The target is an NlpC/P60 domain endopeptidase from an unclassified member of the Caudoviricetes, the tailed phages. The site considered here comprises a helix, the loops on either side of it, the amino terminus and a few strand residues.

Target sequence: MIIPYHREKFNCAHYAVGRINEIYGANITIEDGQEWQSSFLPYMRKHFKPIKTPIDNCLVVMTNSSGGLHLGIYDRRHVAHNYSERTGGGSVIMSDMGTIRALYKRVRFYAYSKTV

The binder is a 125-residue nanobody with three recognition loops, CDR1 to CDR3.

Starting design: QVQLQESGGGLVQAGGSLRLSCTTSGFTRSIALMSWFRQAPGEEREFVGAIITISGSTDYADSVKGRFTISRDNAKNTFYLQMNSLKTEDTAVYYCAALSWSSLYRPTRYEFQYWGQGTQVTVSS

Computed backbone of the complex, before any changes:
């Protein structure tokens, strides 16, 4: 069974938050839809620190050419993320860093405070 | 590790209702998806419905849609299957199964990692 991408109910932030809670024992909640930026970004600033070199299980924040944000989790030169395809649909995938840097204008890495 | 335990099965008359419980323990933060399956004698196990834990989003097999509802109680680490308007063809062993966040991006097909032992539901005419 593959869990499909859903803009409102299972987007990139749902996946990233679920993984953060699993990995670090956090209790982040996130609202449906695109409002995650208002609730998650303040949490990110409080509990994550920017790093230049990615480490496994760090947060990856990607910016598209329109300035929109996309979230994923770093794992051994790949990003695990719930990716919405331009043709419609989408799912959780692993993308190599070359693909990620080709798709996004900006890529930044953040370590959870307990790991830095 | 996650452990799952079903309860609430039994004998019920057609048209009646029954609520099944799936109590979870262990590393429950790892659960991304909780699903209900059922298996009648001589049949293959069939999907009944699922809930995505972080959002509460649900999906159901067509055969049960509108009659069955999945919900959860985070404080009790318990998921529920409310079964209404039961039919004799709903007779089966019902299982809960869980899939972890880390399993969602593996290259193999998704297979559920954790299963309960099952609980019998019998719907009499």
């Amino acid at each position: 069974m593959i869990i499909p991408y859903h803009r409102e109910k299972f987007n990139c932030a749902h996946y990233a938050v679920g993984r953060i809670n699993e990995i670090y024992g956090a209790n982040i909640t996130i609202e449906d839809g695109q409002e995650w930026q208002s609730s998650f970004l303040p949490y990110m600033r409080k509990h994550f620190k920017p790093i230049k070199t990615p480490i496994d299980n760090c947060l990856v924040v990607m910016t598209n050419s329109s300035g929109g944000l996309h979230l994923g989790i770093y794992d051994r030169r790949h990003v695990a993320h719930n990716y919405s395809e331009r043709t419609g649909g989408g799912s959780v995938i692993m993308s190599d860093m070359g693909t990620i840097r080709a798709l996004y204008k900006r890529v930044r890495f953040y370590a959870y405070s307990k790991t830095v | 590790q996650v452990q799952l335990q079903e309860s609430g099965g039994g004998l019920v008359q057609a048209g009646g209702s029954l609520r099944l419980s799936c109590t979870t323990s262990g590393f429950t933060r790892s659960i991304a998806l909780m699903s209900w399956f059922r298996q009648a004698p001589g049949e293959e196990r069939e999907f009944v419905g699922a809930i995505i834990t972080i959002s509460g989003s649900t999906d159901y097999a067509d055969s049960v849609k509108g009659r069955f509802t999945i919900s959860r109680d985070n404080a009790k680490n318990t998921f529920y299957l409310q079964m209404n308007s039961l039919k004799t063809e709903d007779t089966a062993v019902y299982y809960c199964a869980a899939l972890s966040w880390s399993s969602l991006y593996r290259p193999t097909r998704y297979e559920f990692q954790y299963w309960g032992q099952g609980t019998q539901v019998t719907v009499s005419s």

Residues are numbered sequentially along each chain, not by an antibody scheme. Every structure and effect described here is predicted, and none has been measured. Each mutant is made from the best design so far and compared with it, and its substitutions are kept only if it ranks higher.

The first mutant carries Trp101→Leu in CDR3. The starting design has no reliable placement on the target, so none of its residues can be assigned partners. The mutant ranks lower and is likewise unplaced. Leucine is hydrophobic too, which suggests that the size or aromatic character of tryptophan matters.

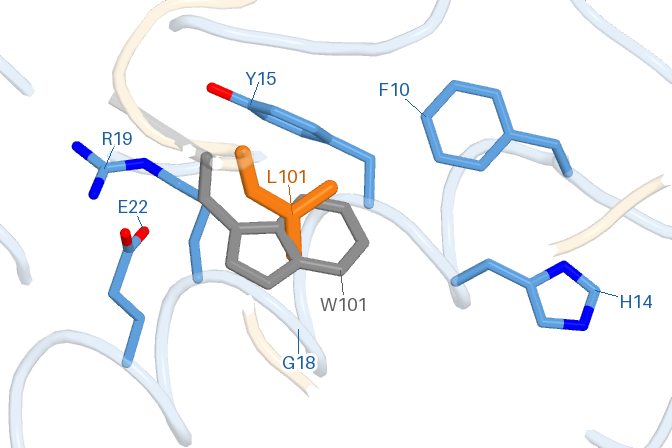
Trp101→Leu is shown with the old side chain in gray, the new one in orange and target residues, including Phe10, His14 and Tyr15, in blue. These views use one predicted model apiece and draw its polar contacts as dashes; the description keeps to bonds found in a majority of the models.

Arg29→Tyr in CDR1 is next paired with Tyr105→Glu in CDR3. Predicted affinity is about the same, and neither is kept. This mutant does, however, adopt a defined pose. Tyr29 rests against target Glu22, while Glu105 hydrogen-bonds to target Tyr15, forms a salt bridge with Arg19 and touches Ala80 and Met94. Repulsion from the target's nearby Asp75 may offset some of the benefit.

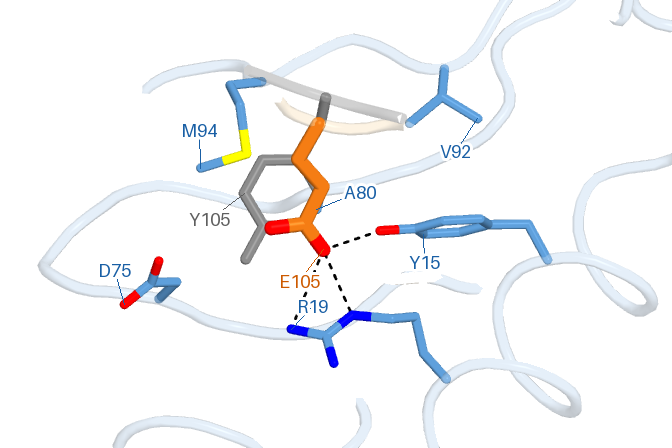
Tyr105→Glu is shown with target Tyr15, Arg19, Asp75 and Met94.

Ser30→Asn, Ser55→Gly and Trp101→Asn alter all three loops at once. The calculation disfavors the combination and yields no dependable pose. Loss of the tryptophan ring is a plausible cause, though the other substitutions may contribute.

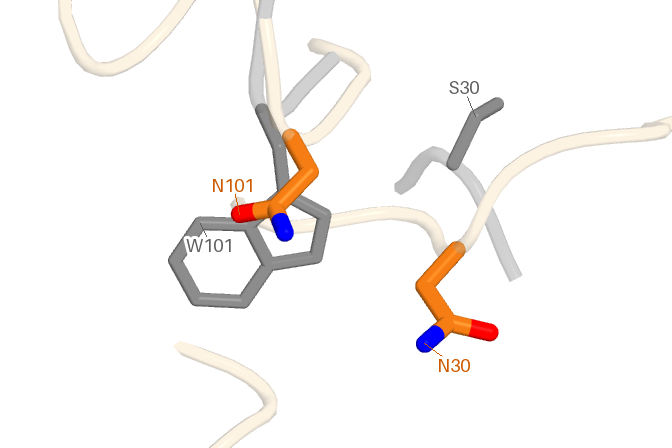
Trp101→Asn and Ser30→Asn are shown with the old binder laid onto the new pose.

Within CDR3, Ser100→Thr and Phe112→Val introduce two β-branched side chains. The mutant ranks lower, with no trustworthy contacts to explain why.

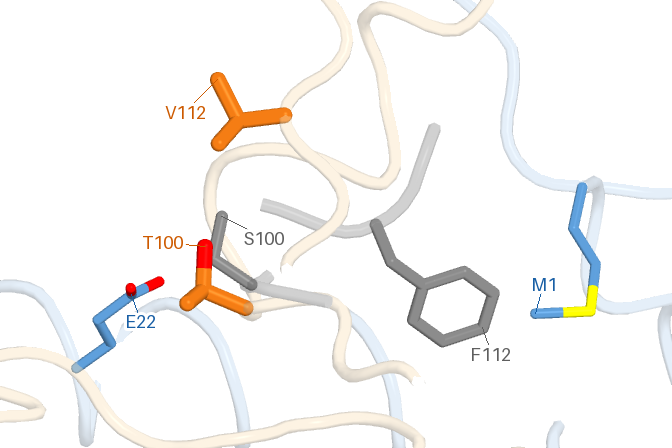
Ser100→Thr and Phe112→Val are shown with target Met1 and Glu22.

Ile54→Tyr and Ser55→Tyr in CDR2 accompany Trp101→Tyr. Predicted affinity is lower, and the binding geometry remains uncertain. Tyrosine is common in antibody interfaces, but like any large ring it needs a surface that fits it.

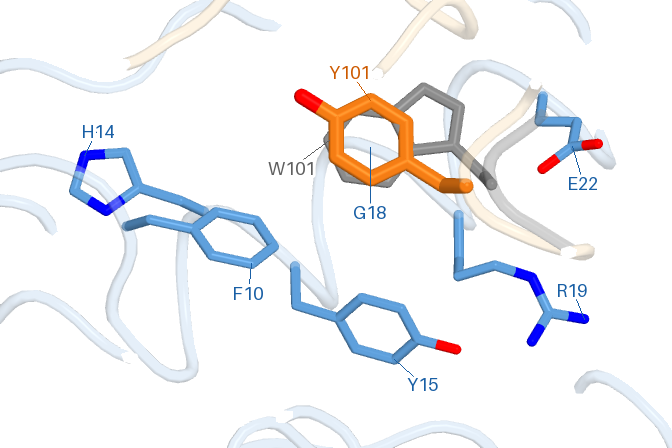
Trp101→Tyr is shown with target Phe10, His14, Tyr15 and Arg19.

Ser102→Thr adds a methyl group in CDR3. The rank is essentially unchanged and the pose still unresolved, so serine stays.

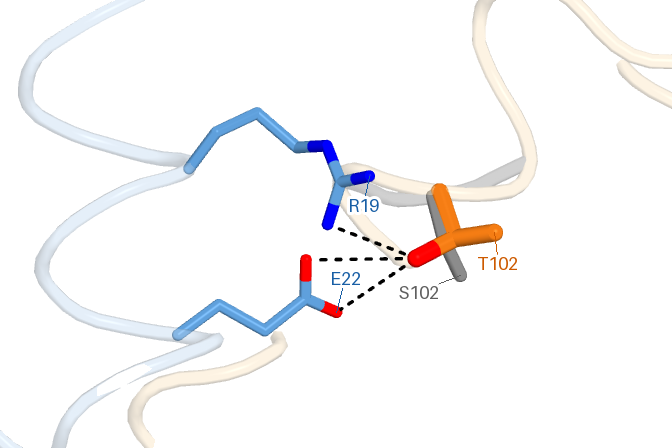
Ser102→Thr is shown with target Arg19 and Glu22.

Ser30→His puts an imidazole ring in CDR1. The calculation neither favors nor disfavors it, and no clear placement emerges.

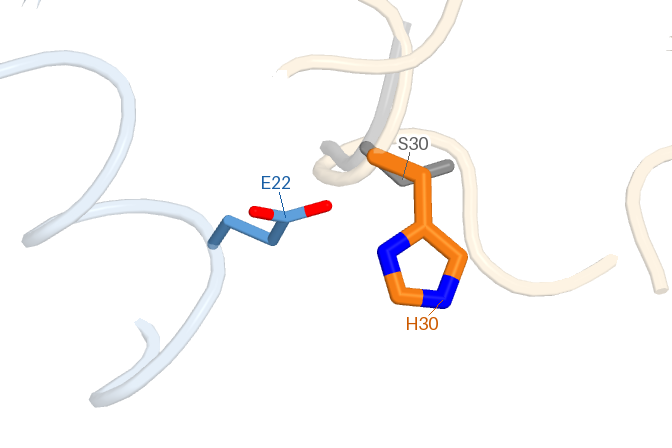
Ser30→His is shown with target Glu22.

In CDR2, Ile52→Arg introduces a positive charge alongside the conservative Ser57→Thr. The pair ranks lower. Without a credible pose, neither substitution can be tied to a particular interaction.

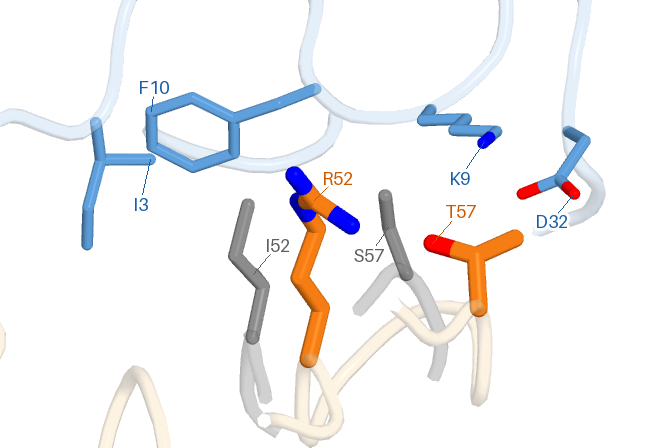
Ile52→Arg and Ser57→Thr are shown with target Ile3, Lys9, Phe10 and Asp32.

Ile52→Asp places the opposite charge at the same position, this time alone. It is disfavored by the calculation, again without a settled pose. Taken together, the two mutants suggest that position 52 prefers a nonpolar side chain.

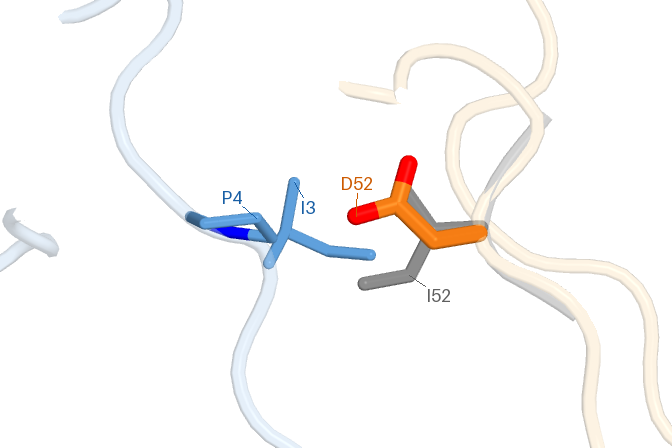
Ile52→Asp is shown with target Ile3 and Pro4, the old binder laid onto the new pose.

Tyr105→Asp and Tyr110→Arg replace two CDR3 rings of the starting design with charged groups. The mutant ranks higher and becomes the best design so far. It has a defined pose, in which Asp105 lies against target Ala80 and Met94, and Arg110 against target Met1 and Ile2. Asp105 is also near the like charge of target Asp75, so the contacts only partly explain the gain. Both mutants with an acid at 105 acquire a pose, hinting that the acid helps, although neither isolates it.

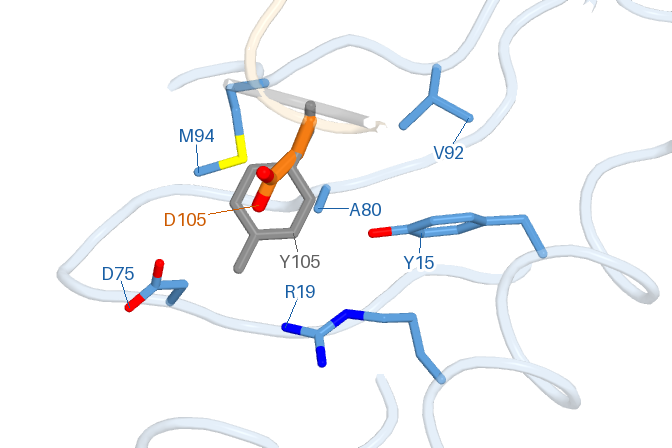
Tyr105→Asp is shown with target Tyr15, Arg19, Asp75, Ala80 and Met94.

On this background, Ser102→Gly is combined with Phe112→Val. Ser102 makes a backbone hydrogen bond to target Glu22, and Phe112 touches target Met1. Predicted affinity is far lower, and the pose is no longer reliable. Glycine may loosen the loop, and valine may be too short to reach the methionine.

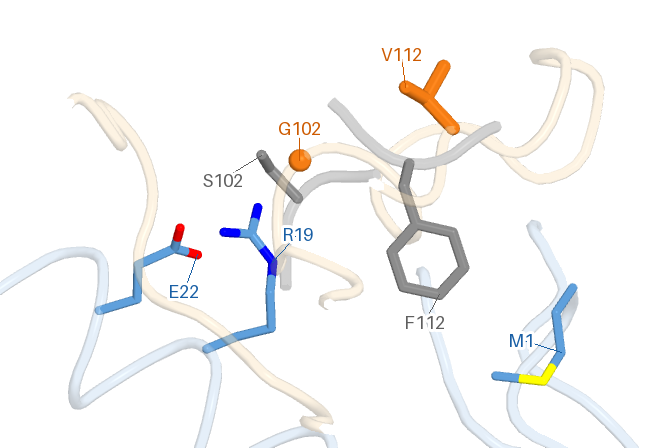
Ser102→Gly and Phe112→Val are shown with target Met1, Arg19 and Glu22.

The next mutant carries Ile54→Phe, Ser55→Tyr and Ser102→Gln. Ile54 nestles among target His14, Val17 and Ile30, Ser55 hydrogen-bonds to the backbone of target Lys9, and Ser102 has its bond to Glu22. This set ranks lower and cannot be placed with confidence. All three side chains grow, so crowding is a reasonable guess.

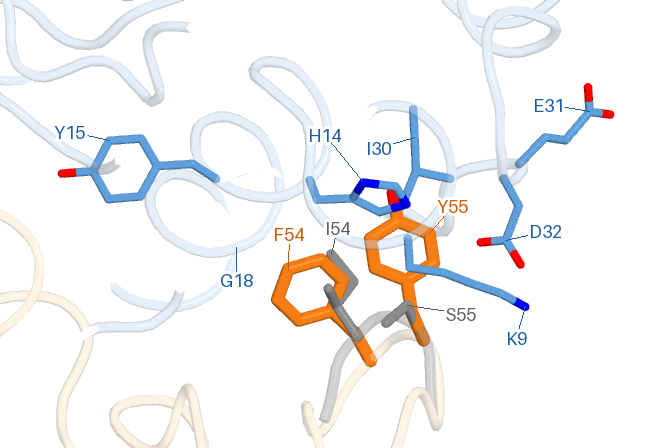
Ser55→Tyr and Ile54→Phe are shown with target Lys9, His14 and Ile30, the mutant laid onto the earlier design's pose.

Ser55→Glu replaces the hydroxyl bonded to the target's Lys9 backbone, while Asp105→Tyr restores the original residue beside target Ala80 and Met94. The calculation disfavors the pair, and the defined pose is lost. This fits a role for the acid at 105, but glutamate's inability to donate serine's hydrogen bond could also be responsible.

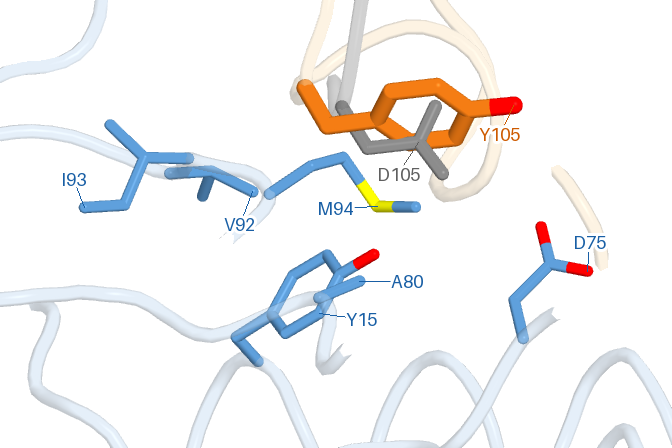
Asp105→Tyr is shown with target Tyr15, Asp75, Ala80 and Met94.

Phe27→Tyr adds a hydroxyl to a CDR1 ring that leans on target Glu22. Predicted affinity is higher, and the substitution is carried forward. Tyr27 keeps the packing and adds a hydrogen bond to the Glu22 backbone. That bond is the likely source of the gain, since a ring already in position can supply it with little rearrangement.

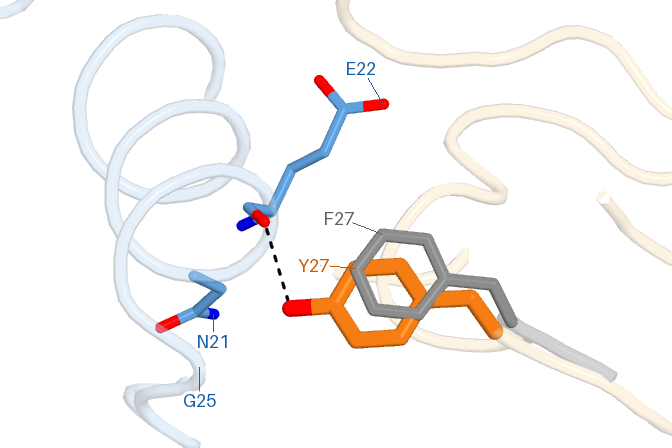
Phe27→Tyr is shown with target Asn21, Glu22 and Gly25.

Arg29→Asn, Ile52→Phe and Ser57→Gly come together. Arg29 touches target Asn21 and Gly25 and hydrogen-bonds to target Asn27 and the backbones of Gly25 and Ala26. Ile52 contacts target Phe10, and Ser57 target Lys9. The mutant is favored by the calculation, and all three substitutions are kept.

Asn29 bonds to the backbones of target Asn21 and Ala26, Phe52 spreads across target Ile3, Lys9 and Phe10, and Gly57 only grazes Lys9. Nearby, Ile54 gains contact with target Gly18, and Ser55 with Lys9 and His14. The binder loses the contact of Phe47 with target Met1 and the bond from Ser102 to Glu22, but Asp105 is no longer close to target Asp75. Broader nonpolar packing and less repulsion may explain the gain, which cannot be assigned to any one substitution.

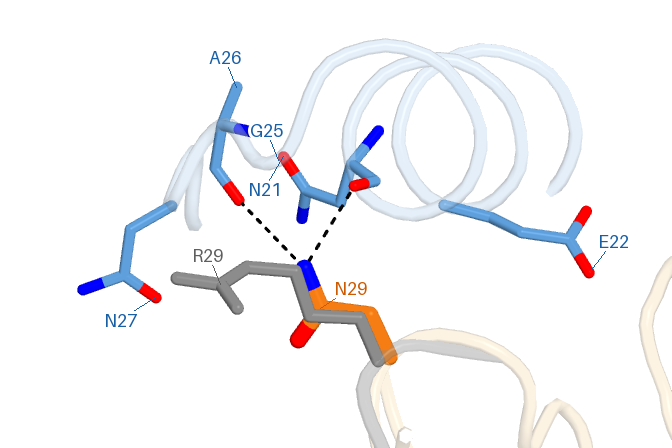
Arg29→Asn is shown with target Asn21, Gly25, Ala26 and Asn27.

Phe52→Tyr, Ser55→Tyr and Arg110→Trp enlarge three interface residues. Phe52 covers target Ile3, Lys9 and Phe10, Ser55 engages Lys9 and His14, and Arg110 holds target Met1 by packing and a hydrogen bond between backbones. The mutant ranks far lower. Tyr52 keeps the same partners, but Tyr55 trades the Lys9 backbone bond for one to target Glu8. Trp110 touches target Met1, Ile2 and Ile3 without the backbone bond, and Asp105 loses a hydrogen bond to target Tyr15. The added packing apparently fails to compensate for the disrupted hydrogen bonds.

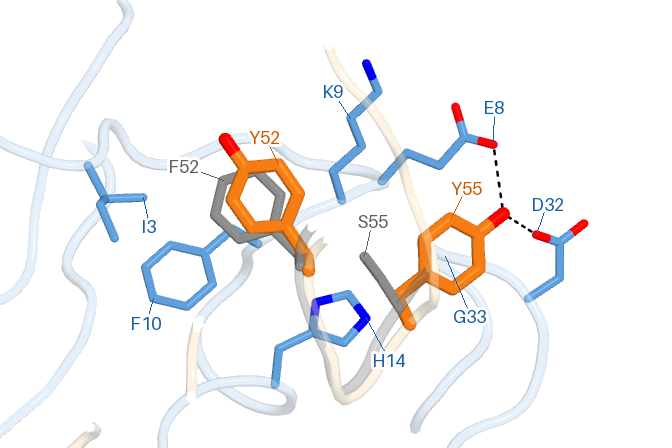
Ser55→Tyr and Phe52→Tyr are shown with target Ile3, Glu8, Lys9, Phe10 and His14.

The best design overall thus carries Phe27→Tyr, Arg29→Asn, Ile52→Phe, Ser57→Gly, Tyr105→Asp and Tyr110→Arg. It ranks far higher than the start, and its interface is predicted with moderate confidence.

Final design: QVQLQESGGGLVQAGGSLRLSCTTSGYTNSIALMSWFRQAPGEEREFVGAIFTISGGTDYADSVKGRFTISRDNAKNTFYLQMNSLKTEDTAVYYCAALSWSSLDRPTRREFQYWGQGTQVTVSS

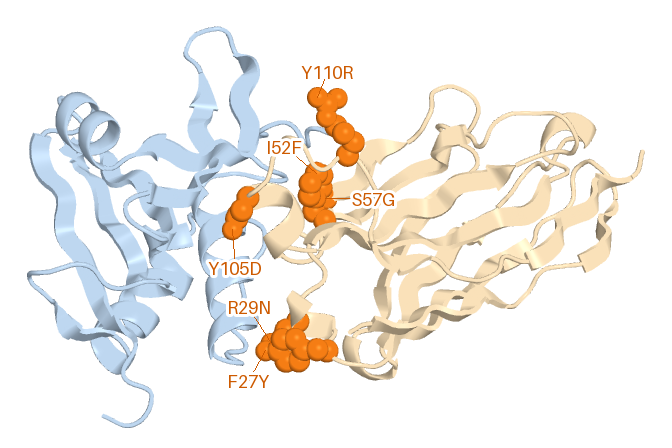
The final complex is shown with the target in pale blue, the binder in pale orange and the side chains that differ from the start as orange spheres.

The predictions favor a binder with a nonpolar center. Trp101 lies across target Phe10 and the helix residues His14, Tyr15, Gly18, Arg19 and Glu22, where glycine's lack of a side chain probably makes room for the broad ring. Phe52 and Leu104 cover target Ile3 and Phe10, and Ile54 fits against target Val17 and Ile30.

Around this center, the predictions favor hydrogen bonds to the target's backbone, from tyrosine at 27, asparagine at 29, a small serine at 55 and the main chain of Arg110, which joins Phe112 against target Met1. An acid at 105 suits target Tyr15 and Arg19, making a hydrogen bond and a salt bridge in the final model.

The clearest changes to avoid are leucine at 101 and aspartate at 52, each disfavored alone. Every mutant that otherwise replaces Trp101, alters Ser55, enlarges Ile54 or shortens Phe112 also ranks lower, though always in combination with other substitutions. On this surface, added bulk appears to be favored only where it fits and leaves the binder well hydrogen-bonded to the target's backbone.